Interviewer: The target is an anti-sigma factor antagonist from a Planctomycetota bacterium: MEKKKRRLLCEPHGEVTVVYFVERKILDELNIKEIGDELFDLIDNHGKKKLLINFENVEYLSSAALGKLITLNKKIYAEKGQLRLCRINPTIFEVFRITKLDKLFEIYDDEPSALEAFK

The starting minibinder is: GVRELFEEFMKKLREYIEMFENYDEDEPEEHERAAMRAFDEFLQFIMRMREVKENSKDKEEAREAKRFIKEVNKEYDKWWKLYQKMLEAAR

Folding the sequences together gives this model.
Amino acid sequence: MEKKKRRLLCEPHGEVTVVYFVERKILDELNIKEIGDELFDLIDNHGKKKLLINFENVEYLSSAALGKLITLNKKIYAEKGQLRLCRINPTIFEVFRITKLDKLFEIYDDEPSALEAFK
Amino acid sequence: GVRELFEEFMKKLREYIEMFENYDEDEPEEHERAAMRAFDEFLQFIMRMREVKENSKDKEEAREAKRFIKEVNKEYDKWWKLYQKMLEAAR
């Protein structure tokens, strides 16, 4: 069985799992599917209920990737968990604002402030 | 032209609105896929109209693009409210 390259880096911070994207441009359909699978796996198979997604390395995010985030939000809410996002650059944040997705997510400027919100 | 793009997208957006007005709890995956398409198509349309508004050498075209952004946003708000209602019902 070939070992797949992980598309997410996950670091524990207390009860919170901090998630980073390995790739800067999240455009490719296969990459987006694999990213979604890894995100959902954190909830479905590893029982994570407090997720912080840090976008510091992300330069571009397609609408398909936004769909994965919406699904993730629904999944973690169903488990009575918490999802927060941080470090979204201005270009990507404008996409959230245009689509009104900024009203669905709790978005923070930096990781420390986001982590504080889980307490 | 910008008018043709506007008319094409507005027709699609009205179809999305009708689909979500008739939300079928037995087919949630179809509505979620439609929502993803709606997000993508709306974003692409808005970004293209913004490009035209900011960069067109034709003042009339730029003015039309600005108007089309306003009109599409009004229709998108209708769809967005239906989508939010669907999400709340699923919780």
């Amino acid at each position: 069985m070939e070992k797949k390259k992980r598309r997410l880096l996950c670091e524990p911070h207390g009860e919170v799992t901090v998630v980073y994207f390995v790739e800067r441009k999240i455009l490719d359909e296969l990459n987006i599917k694999e990213i979604g699978d890894e995100l959902f796996d954190l909830i479905d198979n590893h029982g994570k209920k407090k997720l912080l997604i840090n976008f510091e390395n992300v330069e571009y995010l397609s609408s398909a990737a936004l769909g994965k985030l919406i699904t993730l939000n629904k999944k973690i809410y169903a488990e009575k968990g918490q999802l927060r996002l941080c470090r979204i650059n201005p270009t990507i944040f404008e996409v959230f604002r245009i689509t009104k997705l900024d009203k669905l997510f709790e978005i923070y400027d930096d990781e420390p402030s986001a982590l504080e919100a889980f307490k | 032209g910008v008018r043709e793009l506007f008319e094409e997208f507005m027709k699609k957006l009205r179809e999305y609105i009708e689909m979500f007005e008739n939300y079928d709890e037995d087919e949630p995956e179809e509505h979620e896929r439609a929502a993803m398409r709606a997000f993508d198509e709306f974003l692409q349309f808005i970004m293209r109209m913004r490009e035209v508004k900011e960069n067109s050498k034709d003042k009339e075209e730029a003015r039309e693009a600005k108007r089309f952004i306003k009109e599409v946003n009004k229709e998108y708000d209708k769809w967005w409210k239906l989508y939010q209602k669907m999400l709340e019902a699923a919780r």

Designer: All structures and outcomes here are computed, with each effect judged by comparing predicted interfaces rather than by measurement.

Interviewer: What does Tyr76Ser + Leu87Asp + Arg91Asn do to the binder?

Designer: Computed binding goes down sharply, so the start remains the working design. Tyr76, in helix 3, hydrogen-bonds to the backbone of target Thr99 and packs against Thr99 and Lys100. Leu87 rests on target Lys74, and Arg91 on target Tyr77. The variant has no reliable placement, and the blame can't be divided among the swaps.

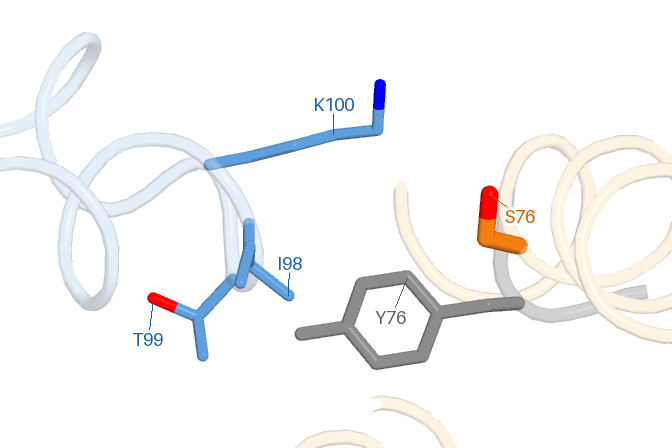
Tyr76Ser on the earlier pose near Ile98, Thr99 and Lys100, with the old side chain gray, the new one orange and target residues blue. These views use one predicted model apiece and draw its polar contacts as dashes; some don't hold up in repeat predictions, and the text doesn't count them.

Interviewer: And Ile46Val, in helix 2?

Designer: Predicted affinity holds about level. Both side chains pack against target Ile98, so this hydrophobic contact seems to tolerate one carbon less. Ile46 stays.

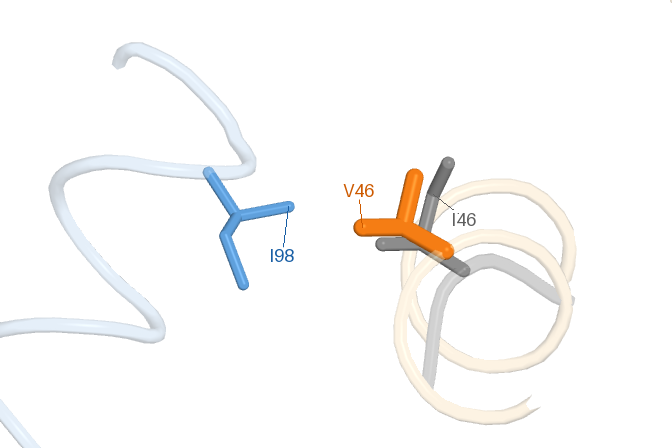
Ile46Val beside target Ile98.

Interviewer: How about Glu32Asp + Leu43Tyr + Arg50Ile?

Designer: That design comes out behind in the prediction and is dropped. Asp32 keeps the salt bridge to target Lys74. Tyr43 retains target Val95 but trades Ile98 for Ser63, Leu66 and a hydrogen bond to the Leu61 backbone. Ile50 still touches target Ile98 but cannot pair with Glu94 as arginine does. The binder shifts, and Phe42, Trp80 and Arg91 lose packing, which may outweigh the gains.

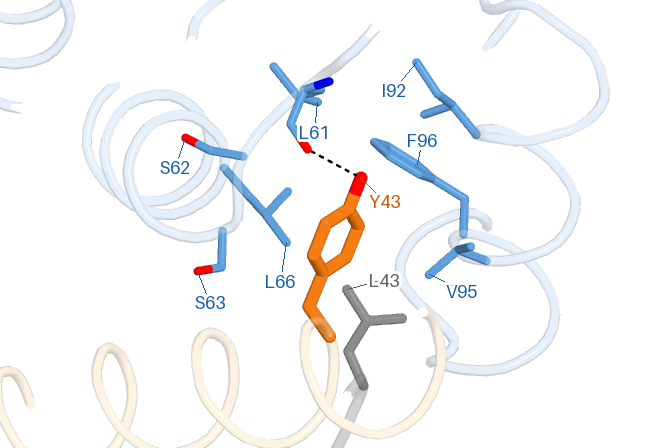
Leu43Tyr among target residues including Leu61, Ser63, Leu66 and Val95.

Interviewer: What happens with Tyr76Arg alone?

Designer: It is predicted to destabilize the complex severely, leaving no dependable pose. Arginine can donate hydrogen bonds, but it replaces a flat ring with a flexible, positive side chain beside target Lys100, plausibly a poor match. Tyrosine stays.

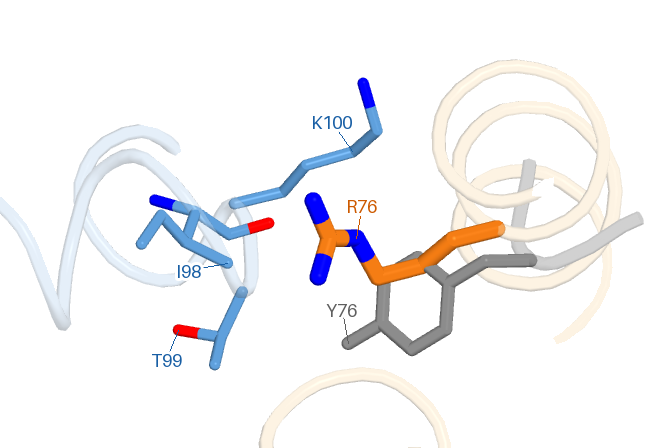
Tyr76Arg laid onto the earlier pose, with target Ile98, Thr99 and Lys100.

Interviewer: And Tyr83Val, further along helix 3?

Designer: Predicted affinity falls steeply, and the swap is discarded. Tyr83 only grazes target Ile70, so its contacts don't explain why the binder no longer docks convincingly. The ring may support the binder's own fold, or valine may suit the helix poorly.

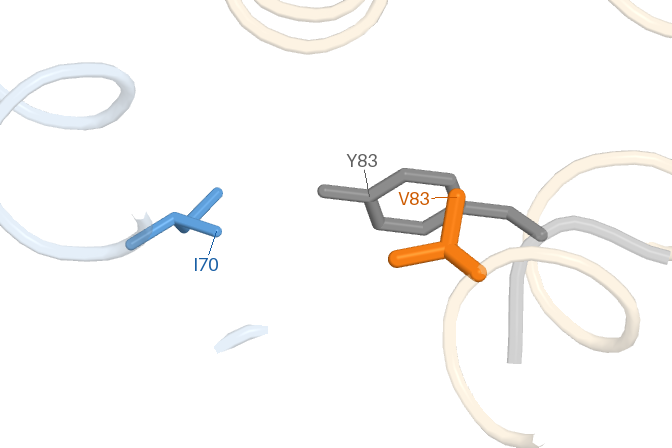
Tyr83Val near target Ile70.

Interviewer: What about Phe42Ile?

Designer: It is expected to hurt badly, so Phe42 stays. This helix 2 ring packs against target Ile98, and with isoleucine no clear binding arrangement emerges. Both are hydrophobic, which suggests that shape matters here.

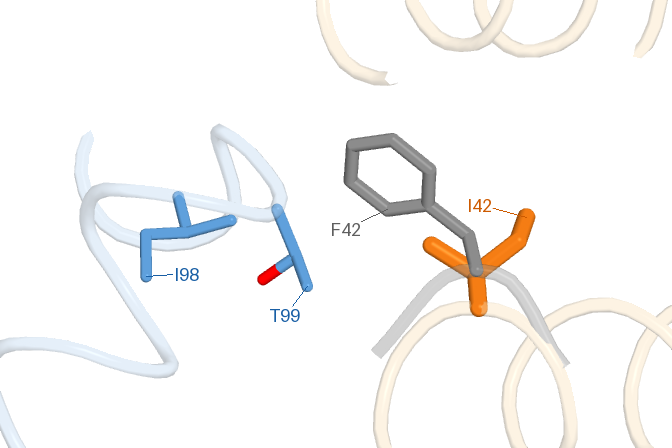
Phe42Ile beside target Ile98 and Thr99.

Interviewer: How does Tyr76Phe fare?

Designer: It comes out far behind in the prediction, without a trustworthy pose, and is set aside. Phenylalanine keeps the ring and lacks only the hydroxyl. That points to the hydrogen bond with the target's Thr99 backbone as an important anchor.

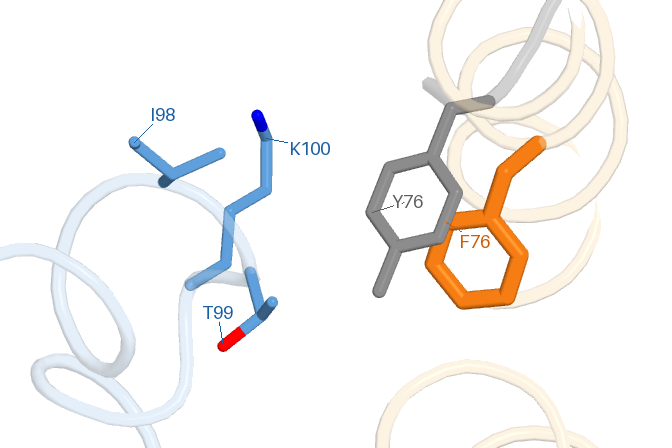
Tyr76Phe beside target Ile98, Thr99 and Lys100.

Interviewer: And Phe39Ile + Trp80Phe + Gln84Met?

Designer: Computed binding goes up, and this becomes the working design. Position 39, in helix 2, keeps target Leu101 and exchanges Ile70 for Thr99. In helix 3, Trp80 covers target Lys100, Leu101 and Leu104, whereas Phe80 keeps only Lys100. Met84 picks up Leu104, where glutamine has no lasting contact, while binder Met36 loses target Gly67. The new side chains may fit this hydrophobic patch better together, but none can be credited alone.

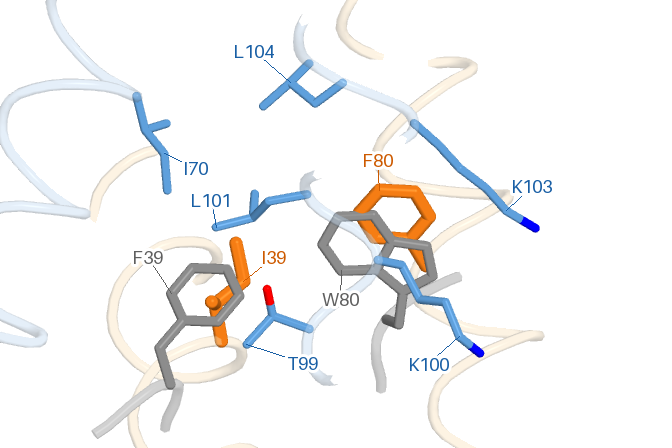
Trp80Phe and Phe39Ile with target Ile70, Thr99, Lys100, Leu101 and Leu104.

Interviewer: From there, what does Phe80Val do?

Designer: Computed binding is essentially unchanged, and Phe80 is retained. Valine also packs on target Lys100, so a ring seems unnecessary. Elsewhere, binder Leu87 gains target Leu104, while binder Phe42 loses target Thr99.

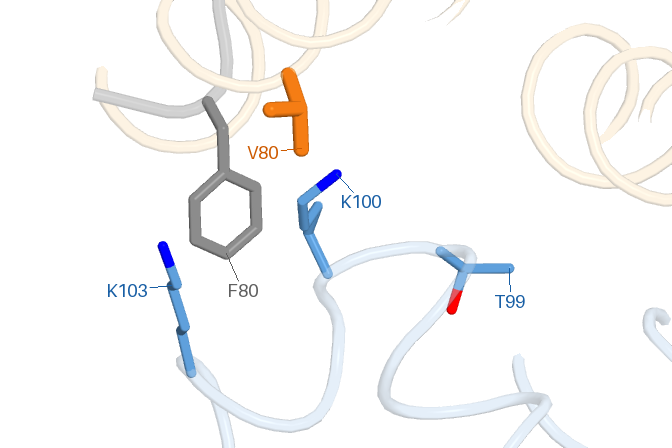
Phe80Val near target Thr99, Lys100 and Lys103.

Interviewer: What about Glu32Met + Phe42Trp + Gln44Ser, all in helix 2?

Designer: Predicted affinity drops a long way, and none is kept. Methionine cannot make Glu32's salt bridge to target Lys74, and tryptophan adds bulk where Phe42 meets target Ile98 and Thr99. Gln44 only brushes target Ser63. The first two are plausible culprits, but the variant's placement is too uncertain to say.

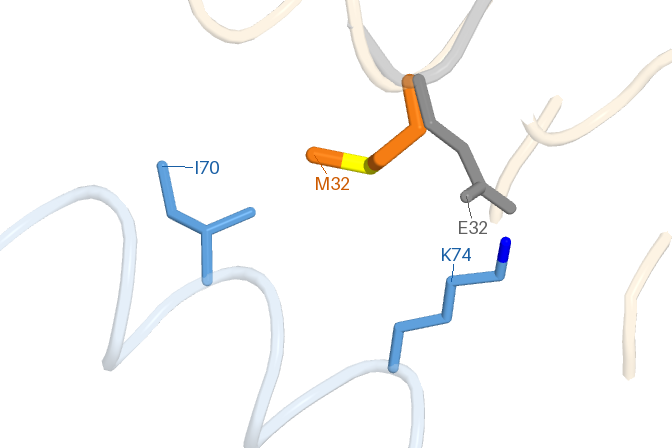
Glu32Met laid onto the earlier pose, near target Ile70 and Lys74.

Interviewer: And Tyr76Arg in the current working design?

Designer: Again it is expected to hurt greatly, and the binder finds no settled position. Tyr76 still holds target Thr99 and Lys100, and the swaps adopted nearby apparently don't make it dispensable. It stays.

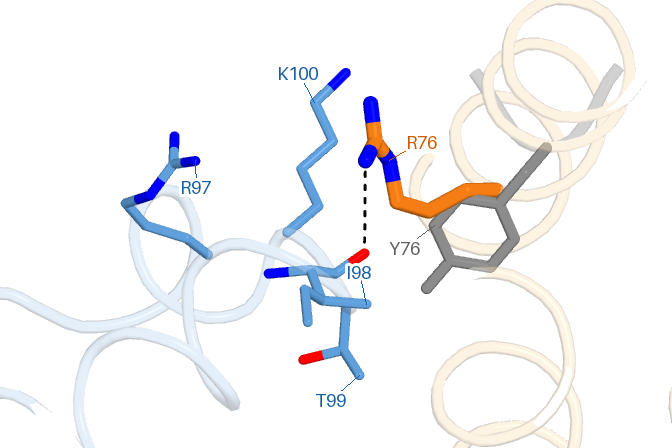
Tyr76Arg beside target Arg97, Ile98, Thr99 and Lys100.

Interviewer: How about Asp77Pro + Phe80Asp + Arg91Tyr?

Designer: The set is predicted to destabilize the complex strongly and is dropped. Proline removes binder Asp77's salt bridge to target Lys100 and may distort helix 3. Asp80 still touches Lys100, while Tyr91 leaves target Tyr77 for Ile70 and Thr71. The binder shifts and gains contacts through Leu43 and Met47, but Ile39 loses target Thr99 and Leu101, and Asp40 loses its hydrogen bond to target Ser63.

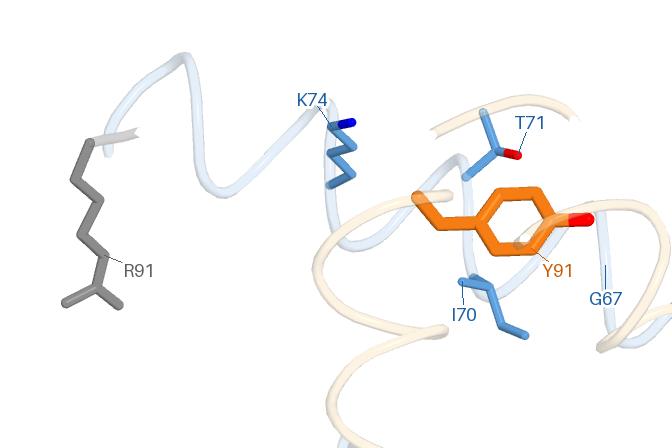
Arg91Tyr near target Ile70, Thr71 and Lys74, with the old binder laid onto the new pose.

Interviewer: What does Met47Trp do?

Designer: The prediction is about a tie, so Met47 stays. Methionine skims target Ile98, and the larger ring only skims Val95 and Ile98, suggesting that this helix 2 position is peripheral. Binder Arg91 gains a hydrogen bond to target Tyr77, with no evident benefit.

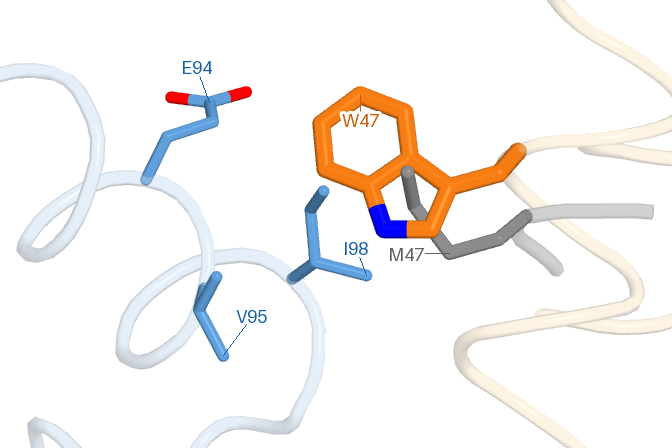
Met47Trp near target Glu94, Val95 and Ile98.

Interviewer: And Arg50Phe + Tyr76Phe + Leu87Asn?

Designer: Computed binding plunges, with no credible pose, and the working design stands. The swaps remove Arg50's charge opposite target Glu94, Tyr76's hydroxyl, and Leu87's light touch on target Leu104. Tyr76Phe alone is very costly in the starting design, so this says little about the other two.

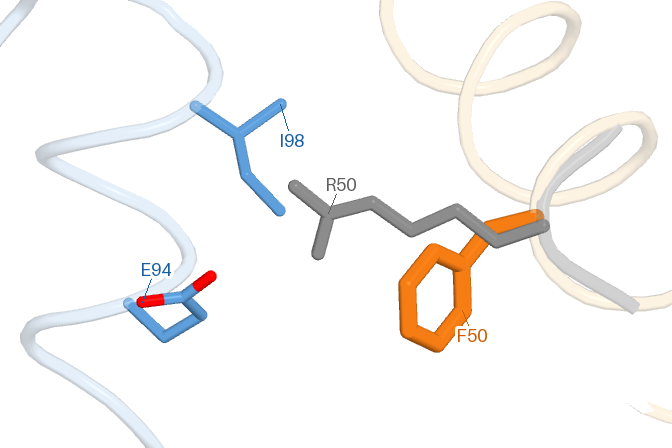
Arg50Phe laid onto the earlier pose, with target Glu94 and Ile98.

Interviewer: What about Tyr76Asn?

Designer: It lands far behind in the prediction and isn't adopted. No reliable complex forms. Asparagine can donate a hydrogen bond, but is probably too short to reach the target's Thr99 backbone, and it has no ring to lay against Lys100.

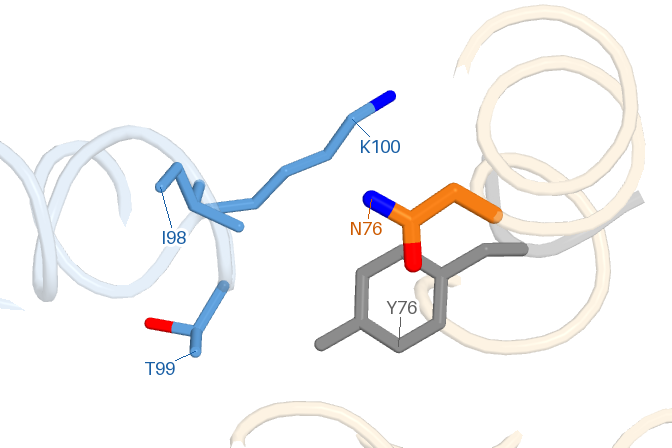
Tyr76Asn near target Ile98, Thr99 and Lys100.

Interviewer: And Phe80Glu?

Designer: Predicted affinity falls, so Phe80 remains. Glutamate keeps the packing on target Lys100 and adds a salt bridge to Lys103, but binder Ile39 loses target Leu101. Since valine is tolerated, the likely problem is a charge next to the hydrophobic patch, costing more than the salt bridge returns.

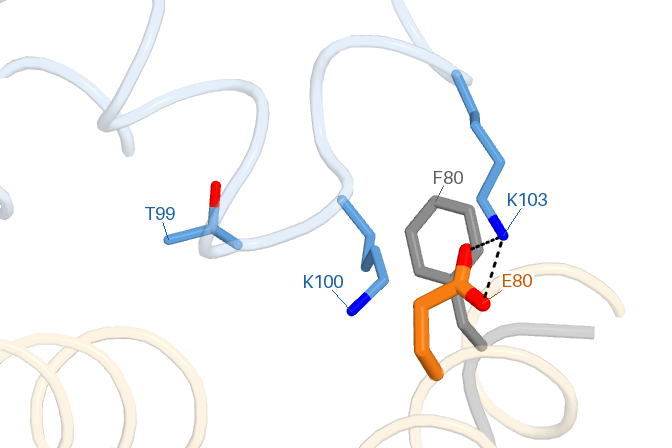
Phe80Glu beside target Thr99, Lys100 and Lys103.

Interviewer: How does Asp40Gly + Tyr76Gly + Phe80Leu turn out?

Designer: It is expected to hurt heavily and is discarded. Gly40 loses the hydrogen bond to target Ser63, and Gly76 keeps only a faint touch on Lys100. Leu80 packs on target Lys100 and Lys103. The binder shifts, with Glu32 switching from target Lys74 to Lys68 and Thr71. The glycines, which remove anchors and tend to loosen helices, are the likelier causes.

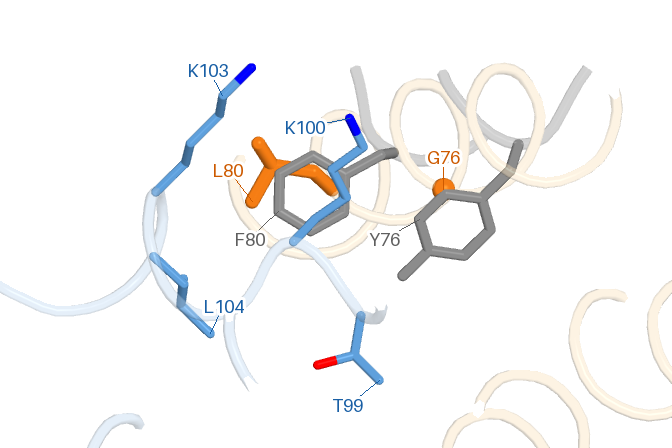
Phe80Leu and Tyr76Gly with target Thr99, Lys100, Lys103 and Leu104.

Interviewer: And Glu32Gln + Leu43Glu + Arg91Ala?

Designer: Computed binding goes down, and the working design is unchanged. Neutral Gln32 loses the salt bridge to target Lys74. Glu43 gives up target Thr99 and puts a charge against hydrophobic Val95 and Ile98, while Ala91 loses target Tyr77. Each could contribute, and extra packing by binder Met47 and Phe80 doesn't appear to compensate.

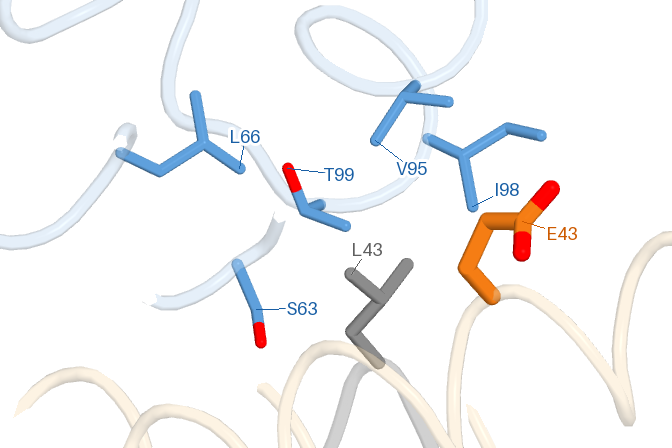
Leu43Glu among target residues including Val95, Ile98 and Thr99.

Interviewer: What does Met36Ile do?

Designer: It is predicted to stabilize the complex and joins the working design. Met36, in helix 2, packs on target Ile70, and isoleucine keeps that contact while adding Gly67. Glycine leaves the target's helix surface exposed, and a compact, branched side chain may fit it more snugly.

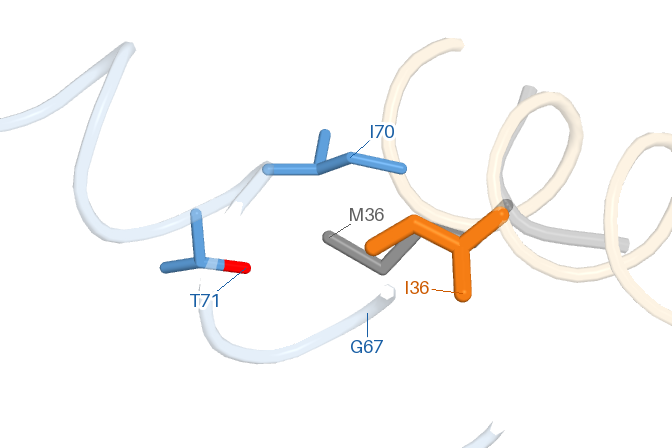
Met36Ile against target Gly67, Ile70 and Thr71.

Interviewer: Which design is best overall?

Designer: That one, carrying Met36Ile + Phe39Ile + Trp80Phe + Gln84Met. It comes out far ahead of the start in the prediction, with a confidently modelled interface: GVRELFEEFMKKLREYIEMFENYDEDEPEEHERAAIRAIDEFLQFIMRMREVKENSKDKEEAREAKRFIKEVNKEYDKWFKLYMKMLEAAR

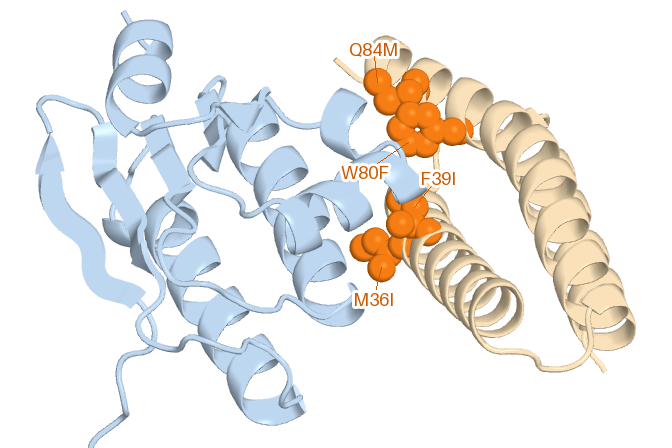
The final complex, with the target pale blue, the binder pale orange and side chains that differ from the start as orange spheres.

Interviewer: What does this target want from a binder?

Designer: The predictions favor a hydrophobic face on helix 2: Ile36 against target Gly67 and Ile70, Ile39 against Thr99 and Leu101, Leu43 against Val95 and Thr99, and Phe42 with isoleucine or valine at 46 against Ile98. On helix 3 they strongly favor Tyr76, apparently for both its ring and its hydrogen bond to the target's Thr99 backbone. They also favor a nonpolar residue at 80, and Tyr83 over valine.

Around that core, binder Glu32, Arg50 and Asp77 pair with target Lys74, Glu94 and Lys100, respectively. Asp40 bonds to target Ser63, and Arg91 rests on target Tyr77. These positions change only in combinations, as do 39, 43 and 84, so their individual worth is less certain.

The predictions argue against replacing Tyr76, reshaping Phe42 or putting an acid at 80. More tentatively, they disfavor charge at 43 and glycine or proline in the contact helices.